Side-chain changes in an antibody Fv designed against a cellobiose-specific IIB component

The target was the cellobiose-specific IIB component of a PTS system from the Terrabacteria group: MKLLLACAAGMSTSILVKKINDAALDEGIEIAVQAVPVTEALEIGNAWDVVLLGPQVAFKLKQFQETLNVPVAVIPSMDYARGDGEAVLEFAHEMYNDSK

The starting antibody Fv had these heavy-chain and light-chain sequences: VH: EVKLEESGGGLVQPGGSLKLSCAASGFTFSAYWMSWVRQTPDKRLELVAATLPDTDVTYYPDSVKGRFTISRDRAKNTLYLQMSSLKSEDTAMYYCTRDDDDIYVPFAYWGQGTLVTVSA VL: DIVMTQSQKFMSTSVGDRVTVTCKASQNIGNFVAWYQQKPGQSPKGLIYSASKRYSGVPDRFIGSGSGTDFTLTISNVQSGDLAEYFCQQDLILPLTFGAGTKLELK

This is the structural model for those sequences.
Amino acid sequence: MKLLLACAAGMSTSILVKKINDAALDEGIEIAVQAVPVTEALEIGNAWDVVLLGPQVAFKLKQFQETLNVPVAVIPSMDYARGDGEAVLEFAHEMYNDSK
Amino acid sequence: EVKLEESGGGLVQPGGSLKLSCAASGFTFSAYWMSWVRQTPDKRLELVAATLPDTDVTYYPDSVKGRFTISRDRAKNTLYLQMSSLKSEDTAMYYCTRDDDDIYVPFAYWGQGTLVTVSA
Amino acid sequence: DIVMTQSQKFMSTSVGDRVTVTCKASQNIGNFVAWYQQKPGQSPKGLIYSASKRYSGVPDRFIGSGSGTDFTLTISNVQSGDLAEYFCQQDLILPLTFGAGTKLELK
């Protein structure tokens, strides 16, 4: 599964990316995870399996869903704030499986 | 034609509560980003609540988080702002807003506003 | 939060003039800037989005430009109906934030 995170400029999401990768390793799931600024995510999102928006860019959800051909949703704000890599991985994996 | 009409403003004491309403017409109510933007007496504009279309996702800035609650009543096509623990700095004109889904701008349509005054 | 700074609170002009309103962002926001017009006793009205694109019905004499941190709204051939307050706003990230406004006044 290829997971793209769209985040606010200047926000650090590297910790969340690491925690998602750690959770995937623990569960034996192959994943590619990258976090990019929201502007780049809109341009490249169709090359990914699932796109997740950080809560600070949540207002762009409709634009992403109408522009991209892959599942798009907003990361639950509590999971984002806690850096809960397991919760975010599960959320993304459910979206991926439901899209098939 | 998109129409947004705010109501429920008035004079309230510090610590009090007030519920604002925005009657909406001319569009499918649940399909749009909707928000409350306030303008303080010094003319500064501030987003104070927003709700995403077709989800329960909401947004509040730190200045009002825990005190303000945005909600929709789809049966009445009405957006609400429940305000509690009101402070003098909450004195403002409160505007209901809707996005534009063709050009993707968040504050495309504005009501006429309703005045909230918080004074002892 | 991204701070949007409009350094001039007031600008004096005459009908027929060209005037430029400036706005500076506290960080790089690309082209994610909107401009609003507010006439006395009215709600704000959208003029410009994406730094340079006009809302439907906005005359060509309203010209938005800039990218990154420095943005301008230029009004050519100022008309009496353009005497209003102008606000910039960033729509890159929440909270969506506004400049403090620039009031355009007749000389």

The site centred on a target loop running from Pro55 to Lys60 and the helix that followed it. Target Phe59 lay against heavy-chain Trp33 and light-chain Leu94 and Leu96. The light chain also reached target Ala8, Thr39, Gln56 and Lys60, while the heavy-chain CDR-H3 loop met the helix at Lys62, Gln63 and Glu66. Residues were numbered sequentially along each chain.

All structures, and all gains, losses and ties, were computed rather than measured. Each design was made from the best one so far, called the template, and compared with it.

The first design carried heavy-chain Tyr104→Arg, replacing a CDR-H3 tyrosine that rested on target Gln63 and hydrogen-bonded to Glu66. It ranked lower than the template. No reliable placement on the target emerged, so contacts could not explain the result, but offering a positive charge to the nearby glutamate was evidently not enough.

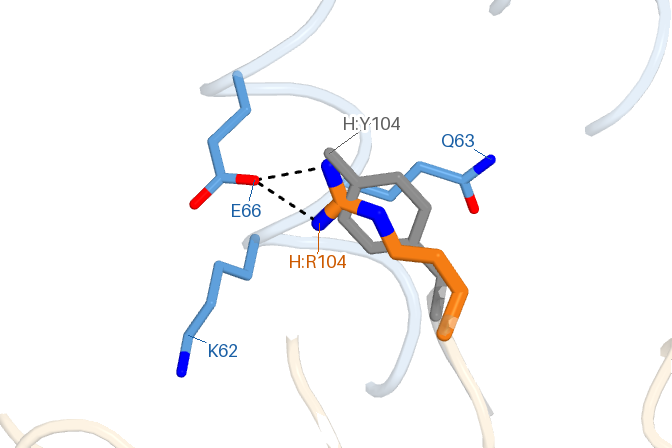
Heavy-chain Tyr104→Arg, with the old side chain in gray, the new one in orange, and target Lys62, Gln63 and Glu66 in blue. These views use one predicted model apiece and draw its polar contacts as dashes; the text goes by what most predictions agree on, which may be fewer bonds.

The next design combined heavy-chain Asp101→Lys with light-chain Gln27→Val/Ile93→Ser. The aspartate had formed a salt bridge with target Lys62, the isoleucine had touched target Ala8, and the glutamine had no lasting contact. The combination came out behind in the prediction, and its binding geometry was uncertain. Repulsion between lysines or the loss of a nonpolar contact might have contributed, but no single change could be blamed.

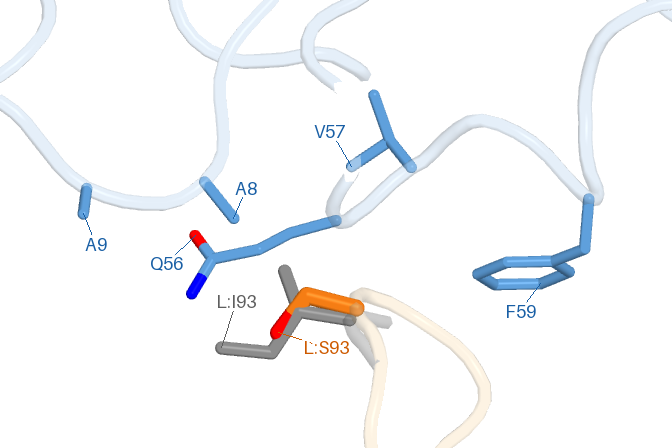
Light-chain Ile93→Ser near target Ala8, Gln56 and Val57.

Light-chain Leu94→Thr altered a CDR-L3 residue that lay against target Gln56 and Phe59 and hydrogen-bonded to Gln56 through its backbone. The design ranked about level with the template and was not retained. Threonine kept the backbone bonds and the Phe59 contact, exchanging its packing against Gln56 for a hydrogen bond to that residue's backbone. The gain and loss may have cancelled.

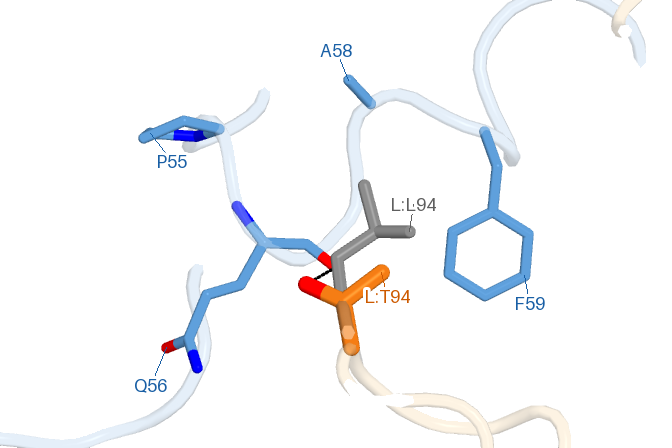
Light-chain Leu94→Thr beside target Gln56 and Phe59.

Heavy-chain Phe107→Leu replaced a CDR-H3 residue that had no persistent contact with the target. This design ranked higher and became the template. Leucine likewise stayed off the target, but heavy-chain Pro106 now met target Phe59, and heavy-chain Tyr104 leaned on target Glu66. The benefit was probably indirect, with the smaller side chain letting the loop settle differently.

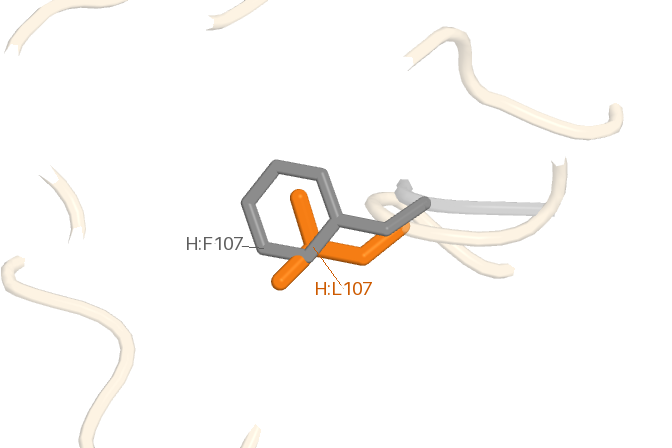
Heavy-chain Phe107→Leu, with no target residue near enough to be drawn.

Light-chain Leu94→Ile returned to the leucine beside target Gln56 and Phe59. The prediction was essentially a tie, and leucine stayed. Isoleucine preserved the local contacts; elsewhere, heavy-chain Val57 reached target Ala58, while heavy-chain Tyr104 stopped packing against target Glu66. Together with the threonine result, this suggested that position 94 worked largely through backbone hydrogen bonds, which all three residues supplied.

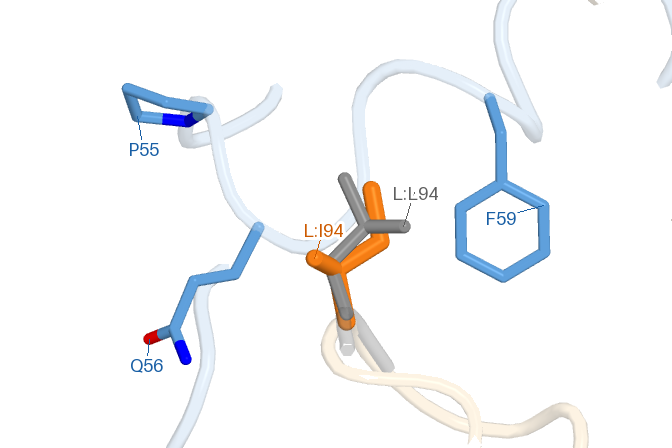
Light-chain Leu94→Ile with target Pro55, Gln56 and Phe59.

In CDR-H1, heavy-chain Trp33→Phe changed an aromatic residue that sat against target Phe59. The design came out ahead and was carried forward. Phenylalanine kept that contact, although the packing of heavy-chain Tyr104 against target Glu66 was lost. The contacts did not account for the improvement; possibly the smaller ring fitted more easily beside Phe59.

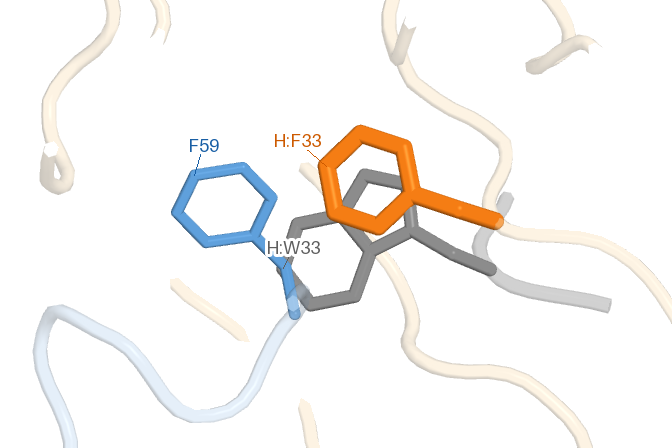
Heavy-chain Trp33→Phe next to target Phe59.

Heavy-chain Pro106→Ile changed another neighbour of target Phe59, this one in CDR-H3. It ranked lower, so proline remained. Isoleucine still touched Phe59, leaving no lost contact to explain the result. Proline restricts the backbone, and its value may have lain in shaping the loop.

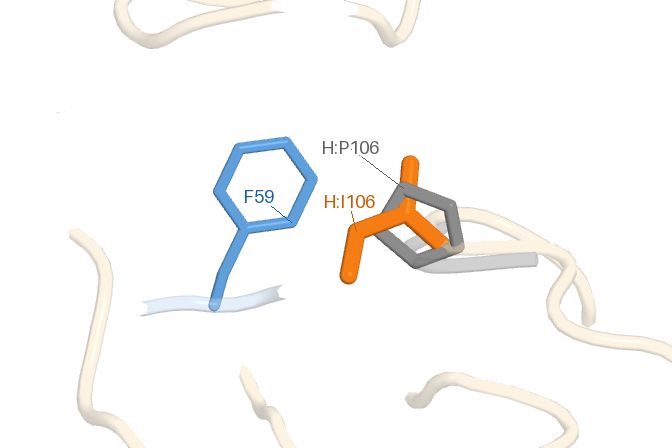
Heavy-chain Pro106→Ile beside target Phe59.

Heavy-chain Leu52→Val shortened a CDR-H2 side chain that rested on target Ala58. The prediction put this design ahead, and it became the template. Although smaller, valine contacted both Ala58 and Phe59. A compact nonpolar side chain probably allowed a closer approach to this hydrophobic part of the target loop.

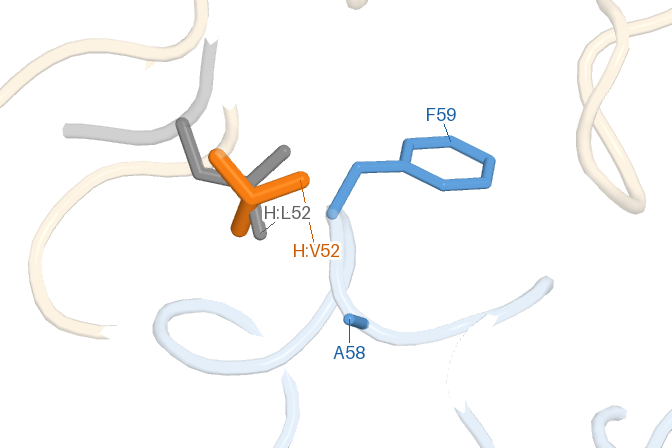
Heavy-chain Leu52→Val with target Ala58 and Phe59.

Heavy-chain Thr58→Glu placed a negative charge at a CDR-H2 position with no regular partner on the target. The ranking hardly moved, and the change was not kept. Glutamate found no partner either, which was presumably why it mattered so little.

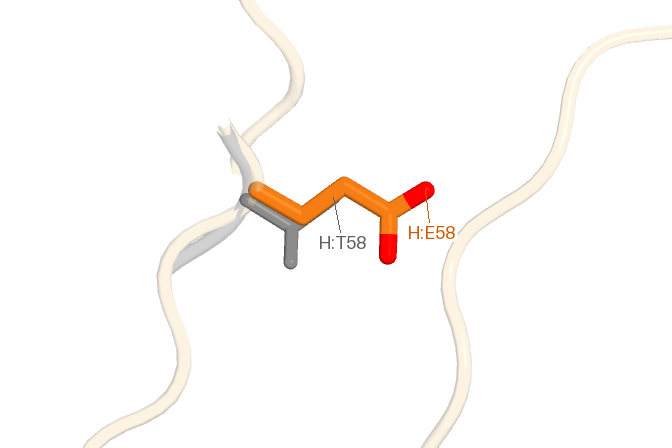
Heavy-chain Thr58→Glu, with no target residue close enough to appear.

Heavy-chain Asp101→Gly removed the side chain that lay against target Lys62 and formed a salt bridge with it. The design came out roughly even, leaving the template as it was. Glycine only grazed target Lys62 and Glu66. The salt bridge thus appeared to contribute little overall, as can happen when pairing two charges barely repays the cost of drawing them out of water.

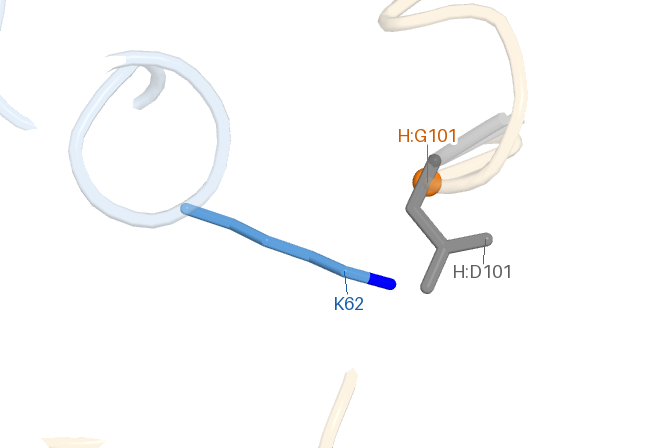
Heavy-chain Asp101→Gly near target Lys62.

Heavy-chain Asp56→Ser/Val57→Pro/Tyr104→Phe altered two loops at once. The aspartate had hydrogen-bonded to target Ser77, the valine had touched target Ala58, and the tyrosine had met target Gln63 and hydrogen-bonded to Glu66. This design ranked far lower. Serine made no lasting contact, proline lay against target Pro55 and Ala58, and phenylalanine touched Gln63 and Glu66 without the hydrogen bond. Lost polar interactions or a backbone strained by proline could have been responsible, but the effects could not be separated.

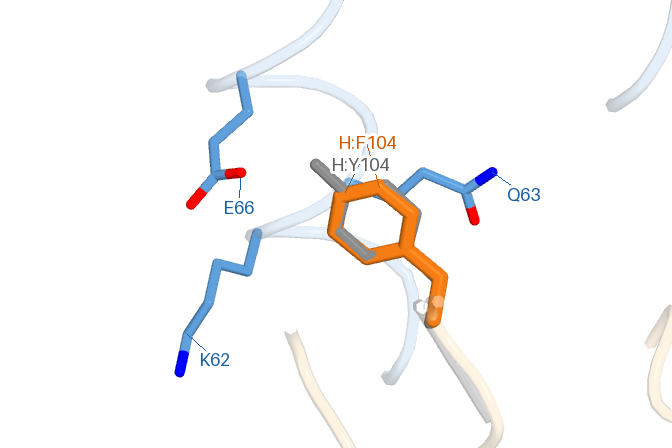
Heavy-chain Tyr104→Phe with target Lys62, Gln63 and Glu66.

Light-chain Leu96→Arg replaced a CDR-L3 leucine that bordered target Phe59. It came out behind the template. Arginine still touched Phe59, and new salt bridges joined heavy-chain Asp102 to target Lys62 and light-chain Asp91 to target Lys60. However, heavy-chain Asp101 lost its hold on Lys62, and heavy-chain Pro106 parted from Phe59. A charged group probably disturbed the nonpolar cluster around that ring by more than the new bridges could offset.

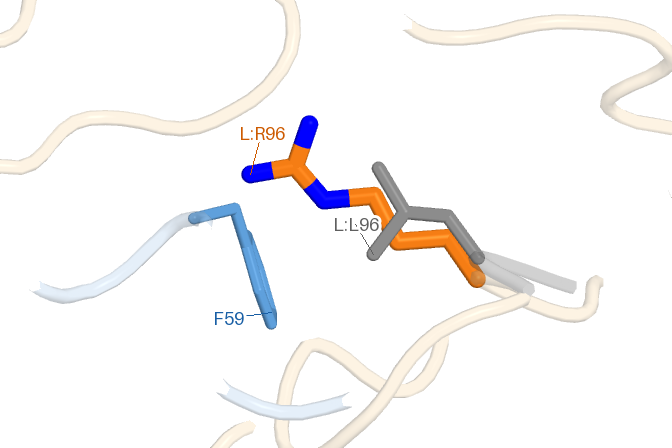
Light-chain Leu96→Arg next to target Phe59.

Heavy-chain Val52→Tyr put an aromatic ring in place of the valine touching target Ala58 and Phe59. The design fell far behind in the prediction. Tyrosine contacted the same residues, so its partners alone gave no explanation. Across valine, leucine and tyrosine, however, the results favored the smallest side chain, suggesting that room here was limited.

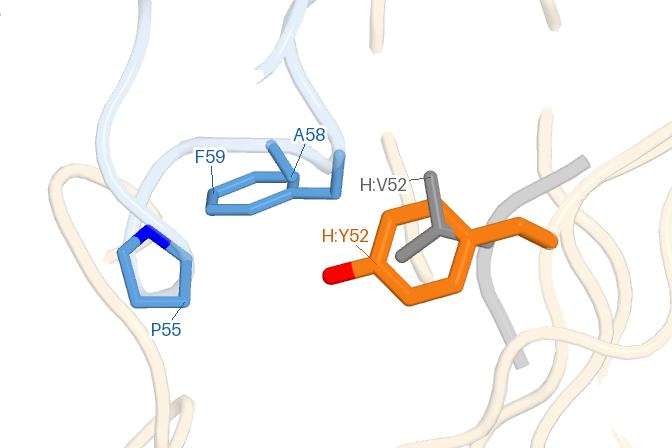
Heavy-chain Val52→Tyr with target Pro55, Ala58 and Phe59.

Another design joined heavy-chain Asp101→Gly to light-chain Ile29→Thr/Phe32→Asp. The heavy-chain aspartate had paired with target Lys62; in CDR-L1, the isoleucine had no stable contact, and the phenylalanine lay against target Thr39 and Lys60. The design ranked higher, and all three changes entered the template. Light-chain Asp32 formed a salt bridge with Lys60, light-chain Thr29 brushed Thr39, and light-chain Leu92 now packed against Thr39. The glycine scarcely reached target Lys62 and Glu66. Because it had been neutral alone, the gain probably involved the light-chain pair. The new salt bridge was a plausible cause, though neither light-chain change was tested separately.

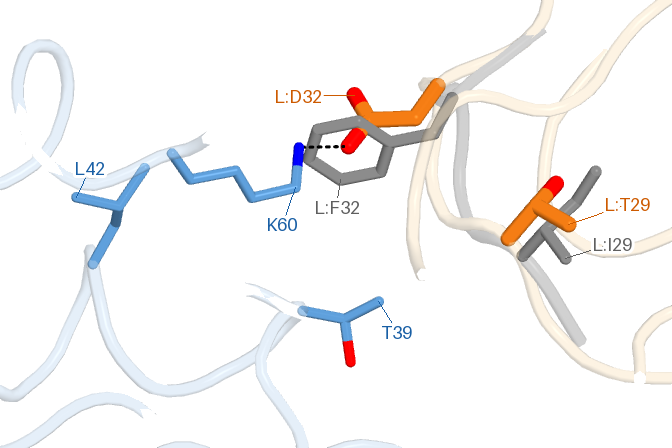
Light-chain Ile29→Thr/Phe32→Asp with target Thr39, Leu42 and Lys60.

Heavy-chain Val57→Asn introduced a polar amide where valine had rested on target Pro55 and Ala58. It ranked far lower and was discarded. Asparagine made only glancing contact with target Val74 and Ser77. Heavy-chain Thr55 also lost contact with Val74, and heavy-chain Asp56 lost its hydrogen bonds to Ser77, although heavy-chain Tyr104 gained packing against target Lys62 and Glu66. The valine had probably served as a nonpolar anchor that positioned its CDR-H2 neighbours.

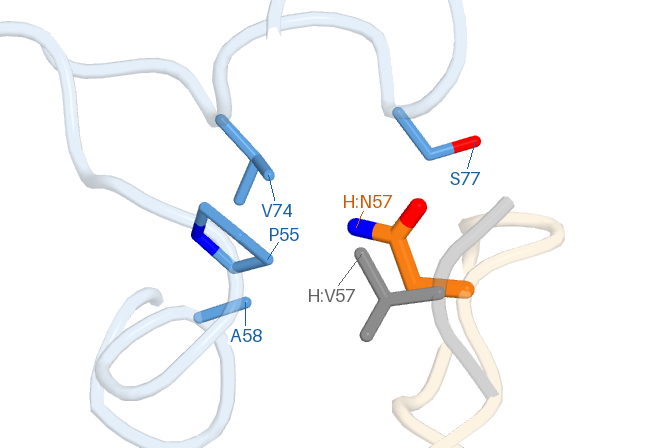
Heavy-chain Val57→Asn with target Pro55, Ala58, Val74 and Ser77.

The best design overall carried heavy-chain Trp33→Phe/Leu52→Val/Asp101→Gly/Phe107→Leu and light-chain Ile29→Thr/Phe32→Asp: VH: EVKLEESGGGLVQPGGSLKLSCAASGFTFSAYFMSWVRQTPDKRLELVAATVPDTDVTYYPDSVKGRFTISRDRAKNTLYLQMSSLKSEDTAMYYCTRDDGDIYVPLAYWGQGTLVTVSA VL: DIVMTQSQKFMSTSVGDRVTVTCKASQNTGNDVAWYQQKPGQSPKGLIYSASKRYSGVPDRFIGSGSGTDFTLTISNVQSGDLAEYFCQQDLILPLTFGAGTKLELK

It ranked far higher than the starting design, and its interface was predicted with confidence.

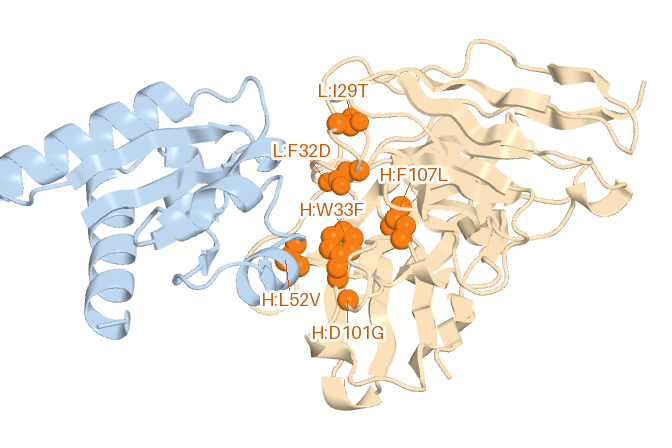
The whole final complex, with the target in pale blue, the binder in pale orange and the changed side chains as orange spheres.

Taken together, the predictions favored a snug, nonpolar enclosure for target Phe59, built from heavy-chain Phe33, Val52 and Pro106 and light-chain Leu94 and Leu96. Smaller hydrophobic residues were preferred at heavy-chain positions 33 and 52, and also at 107, away from direct contact. Light-chain position 94 tolerated threonine and isoleucine, both of which kept its backbone bonds to target Gln56. Beside this core, nonpolar heavy-chain Val57 covered target Pro55 and Ala58, while light-chain Leu92 met target Val38 and Thr39, and light-chain Ile93 met target Ala8 and Val57.

Around the rim, the favored design offered polar partners: heavy-chain Asp56 for target Ser77, heavy-chain Tyr104 for target Glu66, and light-chain Asp32 and the backbone of light-chain Asp91 for target Lys60. The individual worth of these bonds was not established, and the salt bridge from heavy-chain position 101 was dispensable. The predictions went against a bulky ring at heavy-chain position 52, asparagine at heavy-chain 57, isoleucine in place of heavy-chain Pro106, and arginine at either light-chain 96 or heavy-chain 104.